# Nanobody edits against a ferric iron ABC transporter

Target, a ferric iron ABC transporter from Pseudomonadota (possibly a single domain): MDEPFSALDTGLRAATRKATADLLAQAGVASILVTHDQNEALSFASQVAVMRQGRFAQVGTPYEVYSRPVDEETALFLGDALVLPAELRGGRARCAIGEISTDDPHAVGQGRVMLRPEQLVISPSPADGQPLTVRDVDFSGHLSTLTLAMPGQGEPLIVKTVSRQLWRPGAAVRIEVVGEARVFAR

Starting nanobody: EVQLAESGGGLVEPGGSLRLSCAASGRNFSTYLFGWGRQAPGKQRELVATIFSNGNTNYVDSVKGRFTISRDNAKNTVYLQMNSLKPEDTAVYYCNALRTDRDGRNYDSWGQGTQVTVSS

The site centres on target strands bearing hydrophobic Leu33, Met51, Phe56 and Val59, alongside Arg55 and Gln58. Neighbouring loops supply Thr35, Gln47 and Arg68. Residues are numbered sequentially along each chain, not by an antibody scheme. All structures and effects here are computed predictions, which real binding may not follow.

## Phenylalanine 52 to tyrosine

In the nanobody's CDR2, Phe52 rests against target Thr35, Gln47, Ala49 and Val59. Tyrosine is predicted to diminish binding sharply relative to the start. No reliable pose emerges, but the added hydroxyl may be hard to bury here.

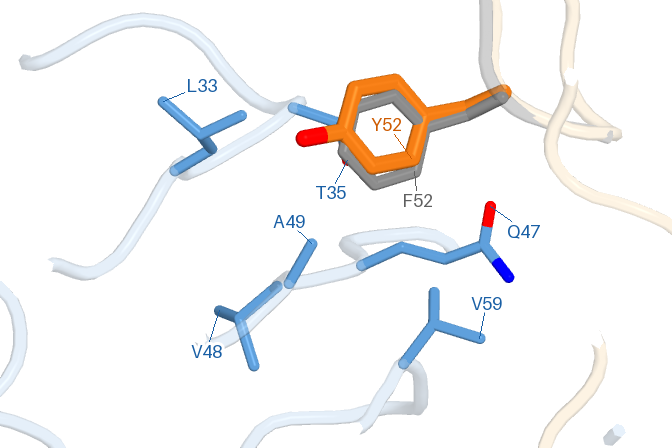
Phenylalanine 52 to tyrosine, overlaid on the earlier pose, with the old side chain gray, the new one orange and target residues including Thr35, Gln47 and Val59 blue. The close-ups each come from a single predicted structure, whose polar contacts are dashed; the text follows the consensus of the predictions, so the two can differ.

## Leucine 33 to alanine, arginine 102 to serine

The binder's Leu33, in CDR1, touches target Phe56 and Val59, while its CDR3 Arg102 makes a backbone hydrogen bond to target Arg68. The calculation disfavors this variant. Its placement is uncertain, and neither edit can be singled out.

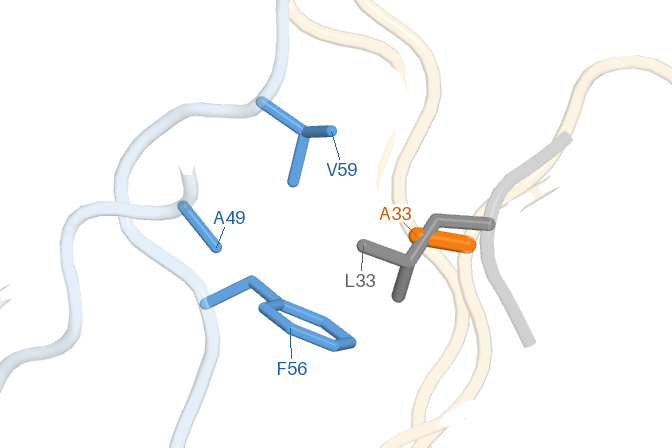
Leucine 33 to alanine, near target Ala49, Phe56 and Val59.

## Phenylalanine 52 to leucine

Leucine replaces the binder ring lying between target Thr35 and Val59. A much weaker binder is expected. The model cannot place it confidently; perhaps the smaller side chain leaves the patch underfilled in this setting.

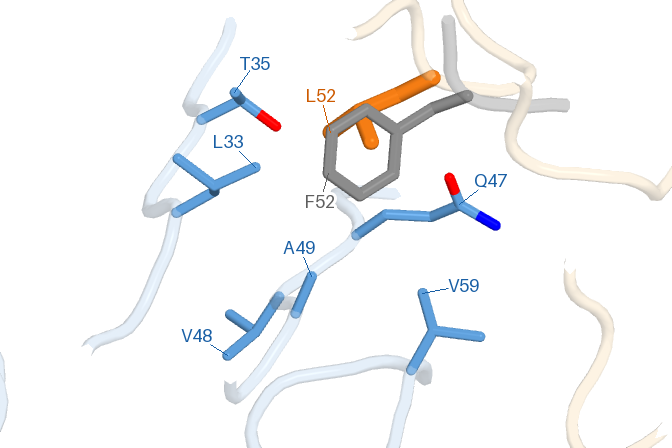
Phenylalanine 52 to leucine, near target Thr35, Gln47 and Val59.

## Threonine 50 to phenylalanine, asparagine 54 to histidine

In CDR2, Thr50 contacts target Phe56, and Asn54 only grazes target Thr35, Ala45 and Gln47. Predicted binding is essentially unchanged, so the starting design stays.

Phe50 reaches target Leu33 as well as Phe56, and His54 meets target Asp37 and Gln47. Binder Arg45 also loses its closeness to the like-charged target Arg55. These apparent gains leave the neutral result unexplained.

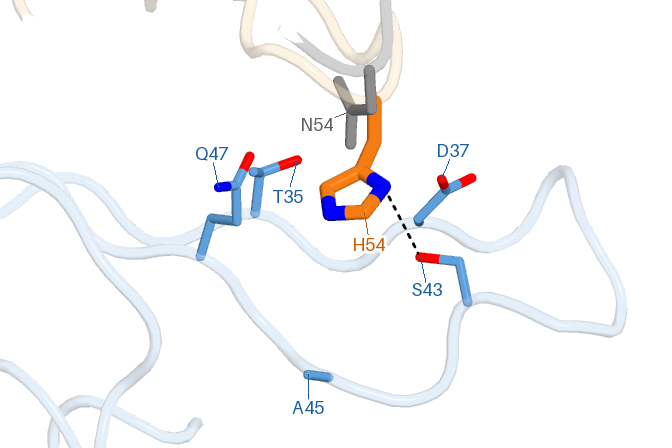
Asparagine 54 to histidine, near target Thr35, Asp37 and Gln47.

## Threonine 100 to phenylalanine, aspartate 103 to glycine, asparagine 106 to leucine

In CDR3, Thr100 lies against target Gln58 and Val59 and hydrogen-bonds to the Val59 backbone. Asp103 has a salt bridge to target Arg68 and a backbone hydrogen bond to Arg182, while Asn106 bonds to the target's Ala57 backbone.

The edits are expected to reduce affinity greatly, and no dependable pose results. None of the new side chains can hydrogen-bond, a plausible shared cause.

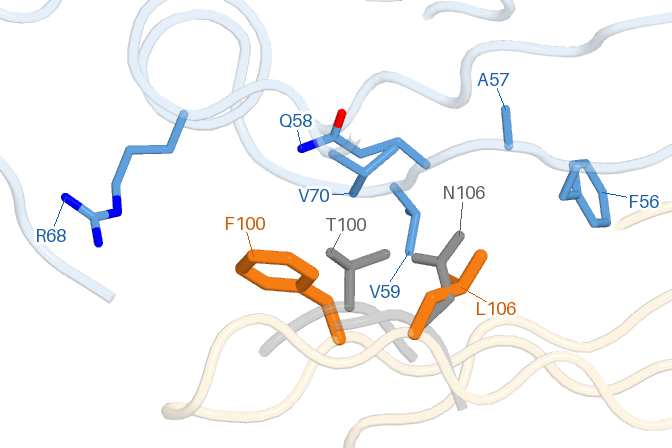
Threonine 100 to phenylalanine and asparagine 106 to leucine, overlaid on the earlier pose near target Ala57, Gln58 and Val59.

## Leucine 33 to valine, asparagine 54 to glutamine, threonine 100 to glutamine

Binder Leu33 covers target Phe56 and Val59, Asn54 skims the area around target Gln47, and Thr100 bonds to the target's Val59 backbone. The combination is predicted to diminish binding. Its pose is unresolved, though glutamine could be too long to reproduce threonine's bond.

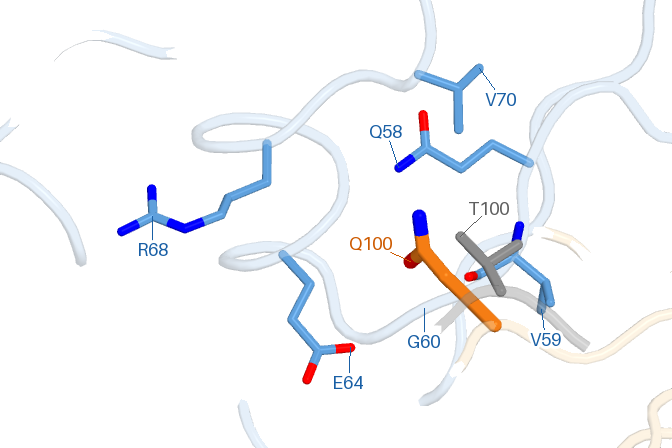
Threonine 100 to glutamine, near target Gln58, Val59 and Gly60.

## Threonine 100 to valine

Binder Thr100, which sits against target Gln58 and Val59, trades its hydroxyl for a methyl. This variant is strongly disfavored by the calculation and has no convincing pose. Since the shape hardly changes, the likely loss is the hydroxyl's bond to the target backbone.

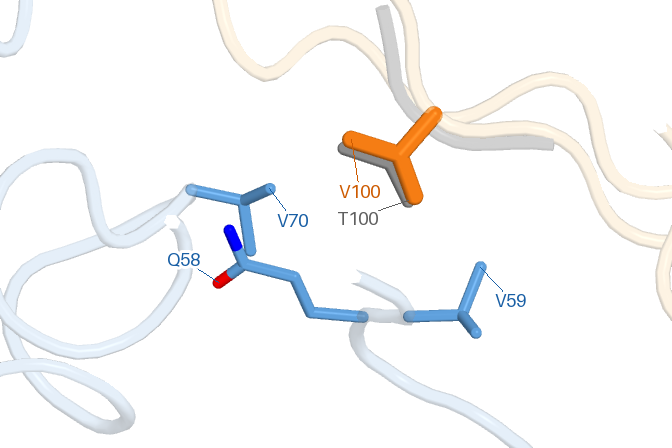
Threonine 100 to valine, overlaid on the earlier pose near target Gln58, Val59 and Val70.

## Aspartate 108 to glutamate

Asp108 in CDR3 makes only glancing contact with target Arg55. Glutamate is predicted to boost binding, making this the best design so far.

Glu108 forms a salt bridge with Arg55, probably because the extra methylene brings its carboxylate within reach. The unfavorable approach of binder Arg45 to Arg55 also disappears.

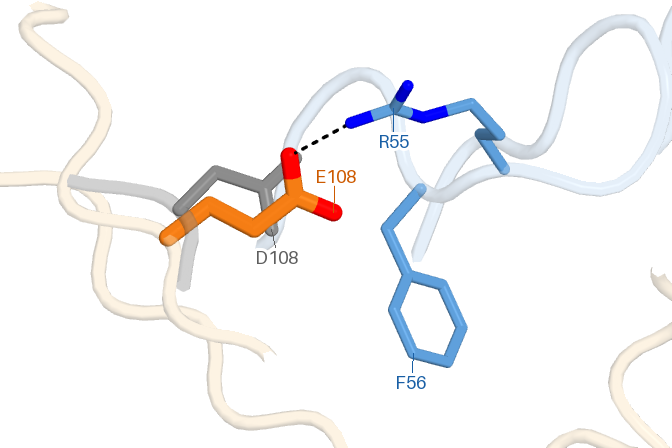
Aspartate 108 to glutamate, near target Arg55 and Phe56.

## Phenylalanine 52 to isoleucine

With Glu108 carried forward, binder Phe52 touches target Leu33, Thr35, Gln47, Val48, Ala49 and Val59. Isoleucine is expected to give a far weaker binder. No firm pose is found, suggesting that hydrophobicity alone cannot replace the flat ring.

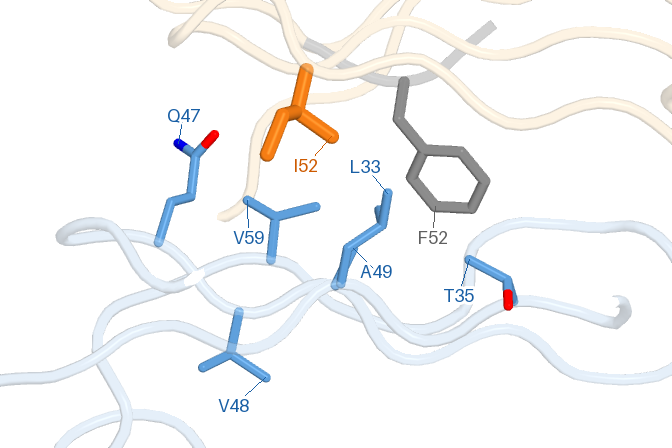
Phenylalanine 52 to isoleucine, near target Leu33, Ala49 and Val59.

## Leucine 98 to tryptophan, threonine 100 to lysine

CDR3 Leu98 nestles against target Phe56, Gln58 and Val59, next to Thr100 and its bond to the target backbone. The pair is predicted to diminish binding severely, leaving the pose uncertain. Tryptophan may crowd the strand, lysine may forfeit the bond, or both.

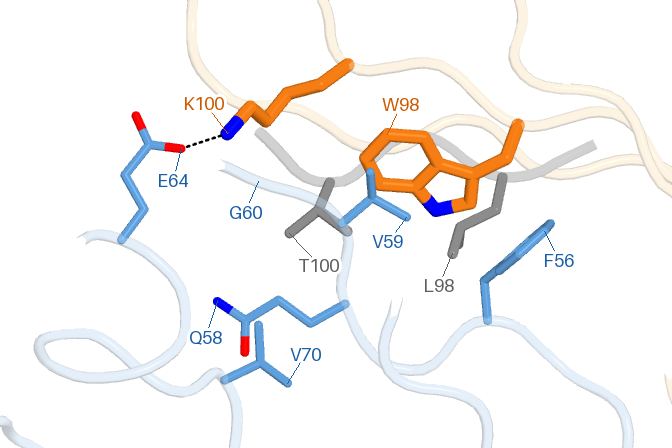
Leucine 98 to tryptophan and threonine 100 to lysine, near target Phe56, Gln58 and Val59.

## Leucine 98 to histidine

Here binder Leu98, on target Phe56, Gln58 and Val59, changes alone. The calculation heavily disfavors histidine and settles on no pose. A polar ring probably suits this largely hydrophobic spot poorly.

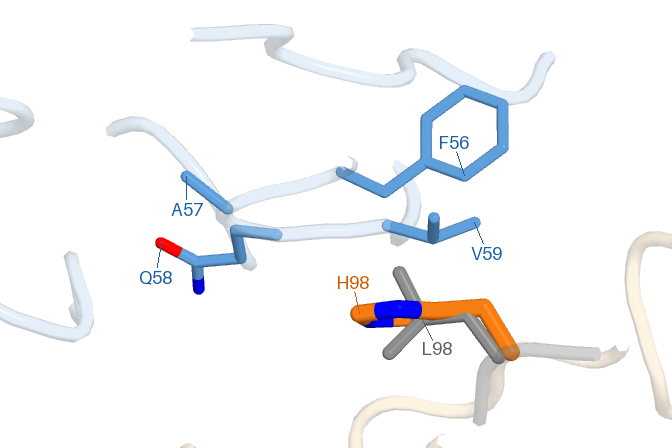
Leucine 98 to histidine, near target Phe56, Gln58 and Val59.

## Asparagine 28 to glycine, aspartate 103 to arginine

Asn28 in CDR1 has no consistent target contact. Binder Asp103 pairs with target Arg68 and bonds through its backbone to target Arg182. Together the edits are expected to enhance affinity, and both join Glu108 in the best design so far.

Arg103 gives up the salt bridge, keeps the Arg182 bond and hydrogen-bonds to the backbone of the target's own Asp103. Binder Leu47 gains contact with target Gly54. Arginine may suit the acidic target loop, but Gly28, still making no steady contact, could help by altering CDR1's shape.

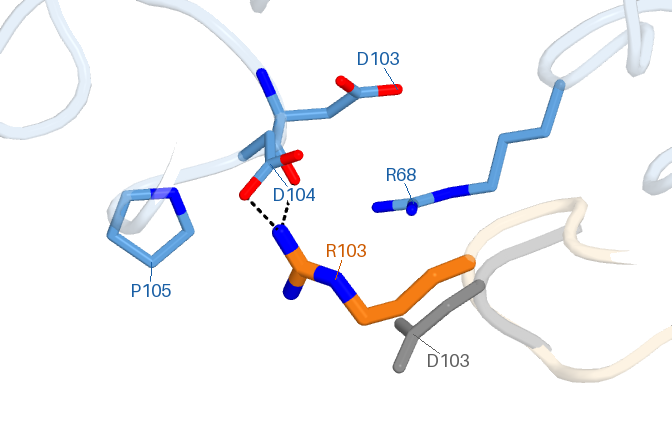
Aspartate 103 to arginine, near target Arg68, Asp103 and Asp104.

## Phenylalanine 52 to leucine, with Gly28, Arg103 and Glu108

Binder Phe52 still spans the patch from target Leu33 to Val59. Leucine is predicted to diminish binding greatly against the best design so far. The pose is again unreliable, so the adopted edits apparently do not compensate for losing the ring.

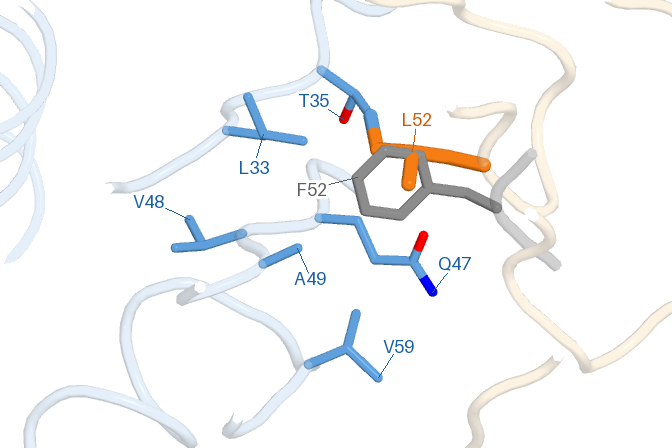
Phenylalanine 52 to leucine, near target Leu33, Gln47 and Val59.

## Phenylalanine 52 to methionine

A flexible chain replaces the binder ring beside target Ala49 and Val59. This variant is expected to be a much weaker binder. It lacks a trustworthy pose; methionine may be too mobile to hold this arrangement.

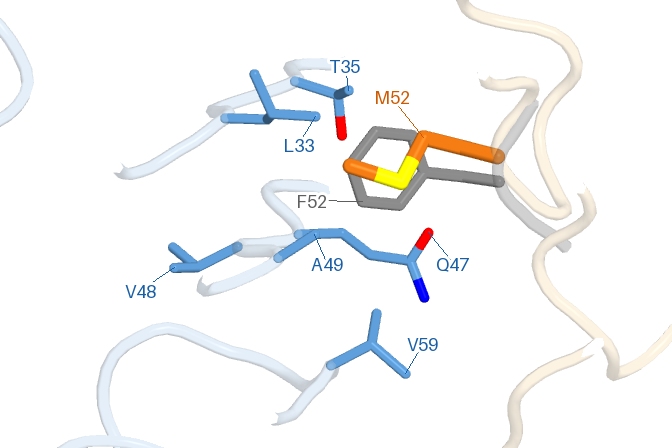
Phenylalanine 52 to methionine, near target Thr35, Ala49 and Val59.

## Threonine 31 to serine, phenylalanine 52 to leucine, asparagine 56 to serine

Thr31 in CDR1 has no lasting target contact. In CDR2, Phe52 covers its patch around target Ala49, and Asn56 touches target Thr35. The calculation strongly disfavors the set. No clear pose forms, as with leucine alone, so the serines seem not to rescue it.

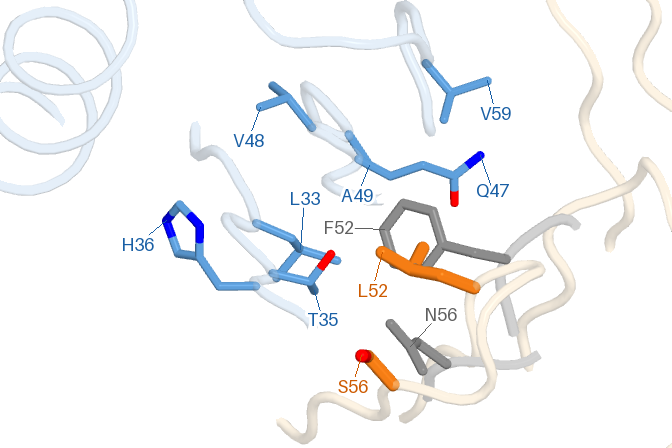
Phenylalanine 52 to leucine and asparagine 56 to serine, near target Thr35, His36 and Gln47.

## Glycine 104 to leucine

CDR3 Gly104 lightly brushes target Arg68, Val70 and Arg182. Leucine is expected to reduce affinity.

Leu104 packs against those same residues, but binder Thr100 loses contact with target Gln58, and binder Arg103 loses its backbone bond to Arg182. The added bulk probably displaces the loop.

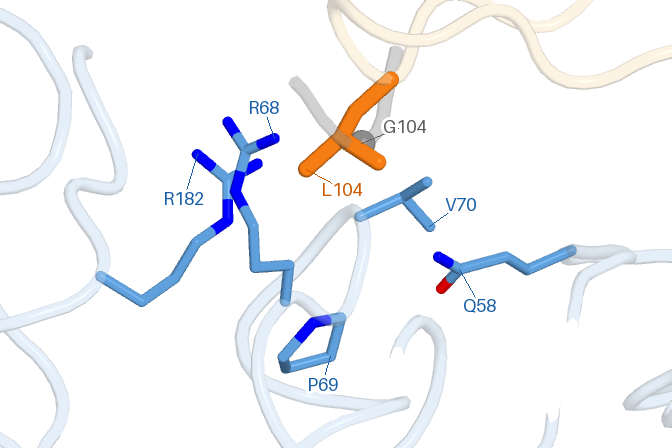
Glycine 104 to leucine, near target Arg68, Val70 and Arg182.

## Leucine 33 to alanine, phenylalanine 52 to leucine, asparagine 56 to serine

Binder Leu33 touches target Phe56 and Val59, Phe52 fills the adjoining patch, and Asn56 meets target Thr35. This combination is predicted to boost binding and becomes the best design so far.

Ala33 and Ser56 keep their predecessors' partners, while Leu52 now contacts target Gln47 and Phe56. Binder Glu46 meets target Gly54, and binder Leu47 exchanges packing on Gly54 for a backbone-to-backbone hydrogen bond. Binder Asn54 settles against target Gln47, while binder Asn96 leaves target Phe56.

Shrinking binder residue 33 may let Leu52 turn toward target Phe56 and the nanobody reseat. Ala33 and Leu52 were each disfavored in other settings, which suggests the edits depend on one another.

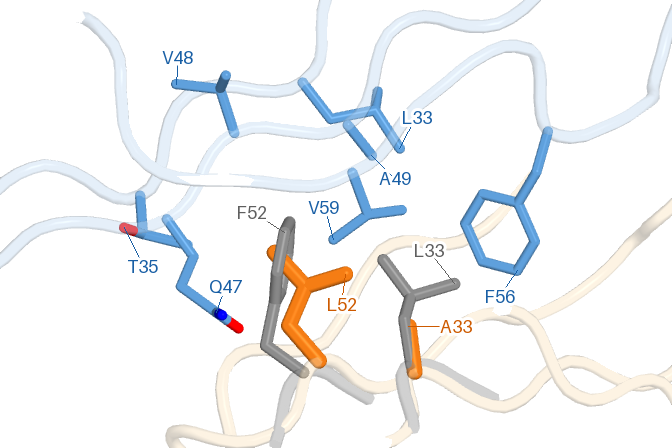
Phenylalanine 52 to leucine and leucine 33 to alanine, near target Gln47, Phe56 and Val59.

## The resulting design

The best design overall carries Gly28, Ala33, Leu52, Ser56, Arg103 and Glu108. It is expected to be a much stronger binder than the start, although the modelled interface is only moderately certain.

Final sequence: EVQLAESGGGLVEPGGSLRLSCAASGRGFSTYAFGWGRQAPGKQRELVATILSNGSTNYVDSVKGRFTISRDNAKNTVYLQMNSLKPEDTAVYYCNALRTDRRGRNYESWGQGTQVTVSS

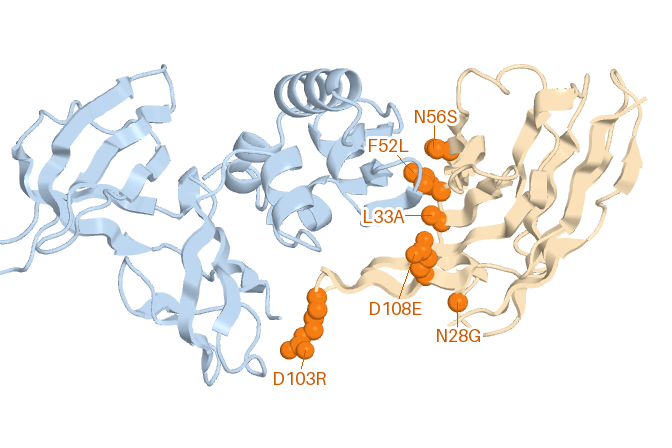
The final complex, with the target pale blue, the binder pale orange and side chains that differ from the start as orange spheres.

## What the target wants from a binder

The predictions favor hydrophobic cover around target Phe56 and Val59, supplied by binder positions 33, 47, 52 and 98. Leucine suits position 98, where histidine is disfavored. Position 52 prefers phenylalanine while Leu33 is present, and leucine is favored there only alongside Ala33 and Ser56.

Around this core, the calculations favor threonine at binder position 100 to bond to the target's Val59 backbone, and glutamate at 108 to reach target Arg55. Binder Asn106 and Leu47 bond to the target backbone at Ala57 and Gly54. Arginine fits position 103, though it is tested only with Gly28.

The predictions argue against removing the Thr100 hydroxyl, replacing Phe52 on its own, or putting bulk at Gly104, where new packing comes at the cost of existing CDR3 contacts.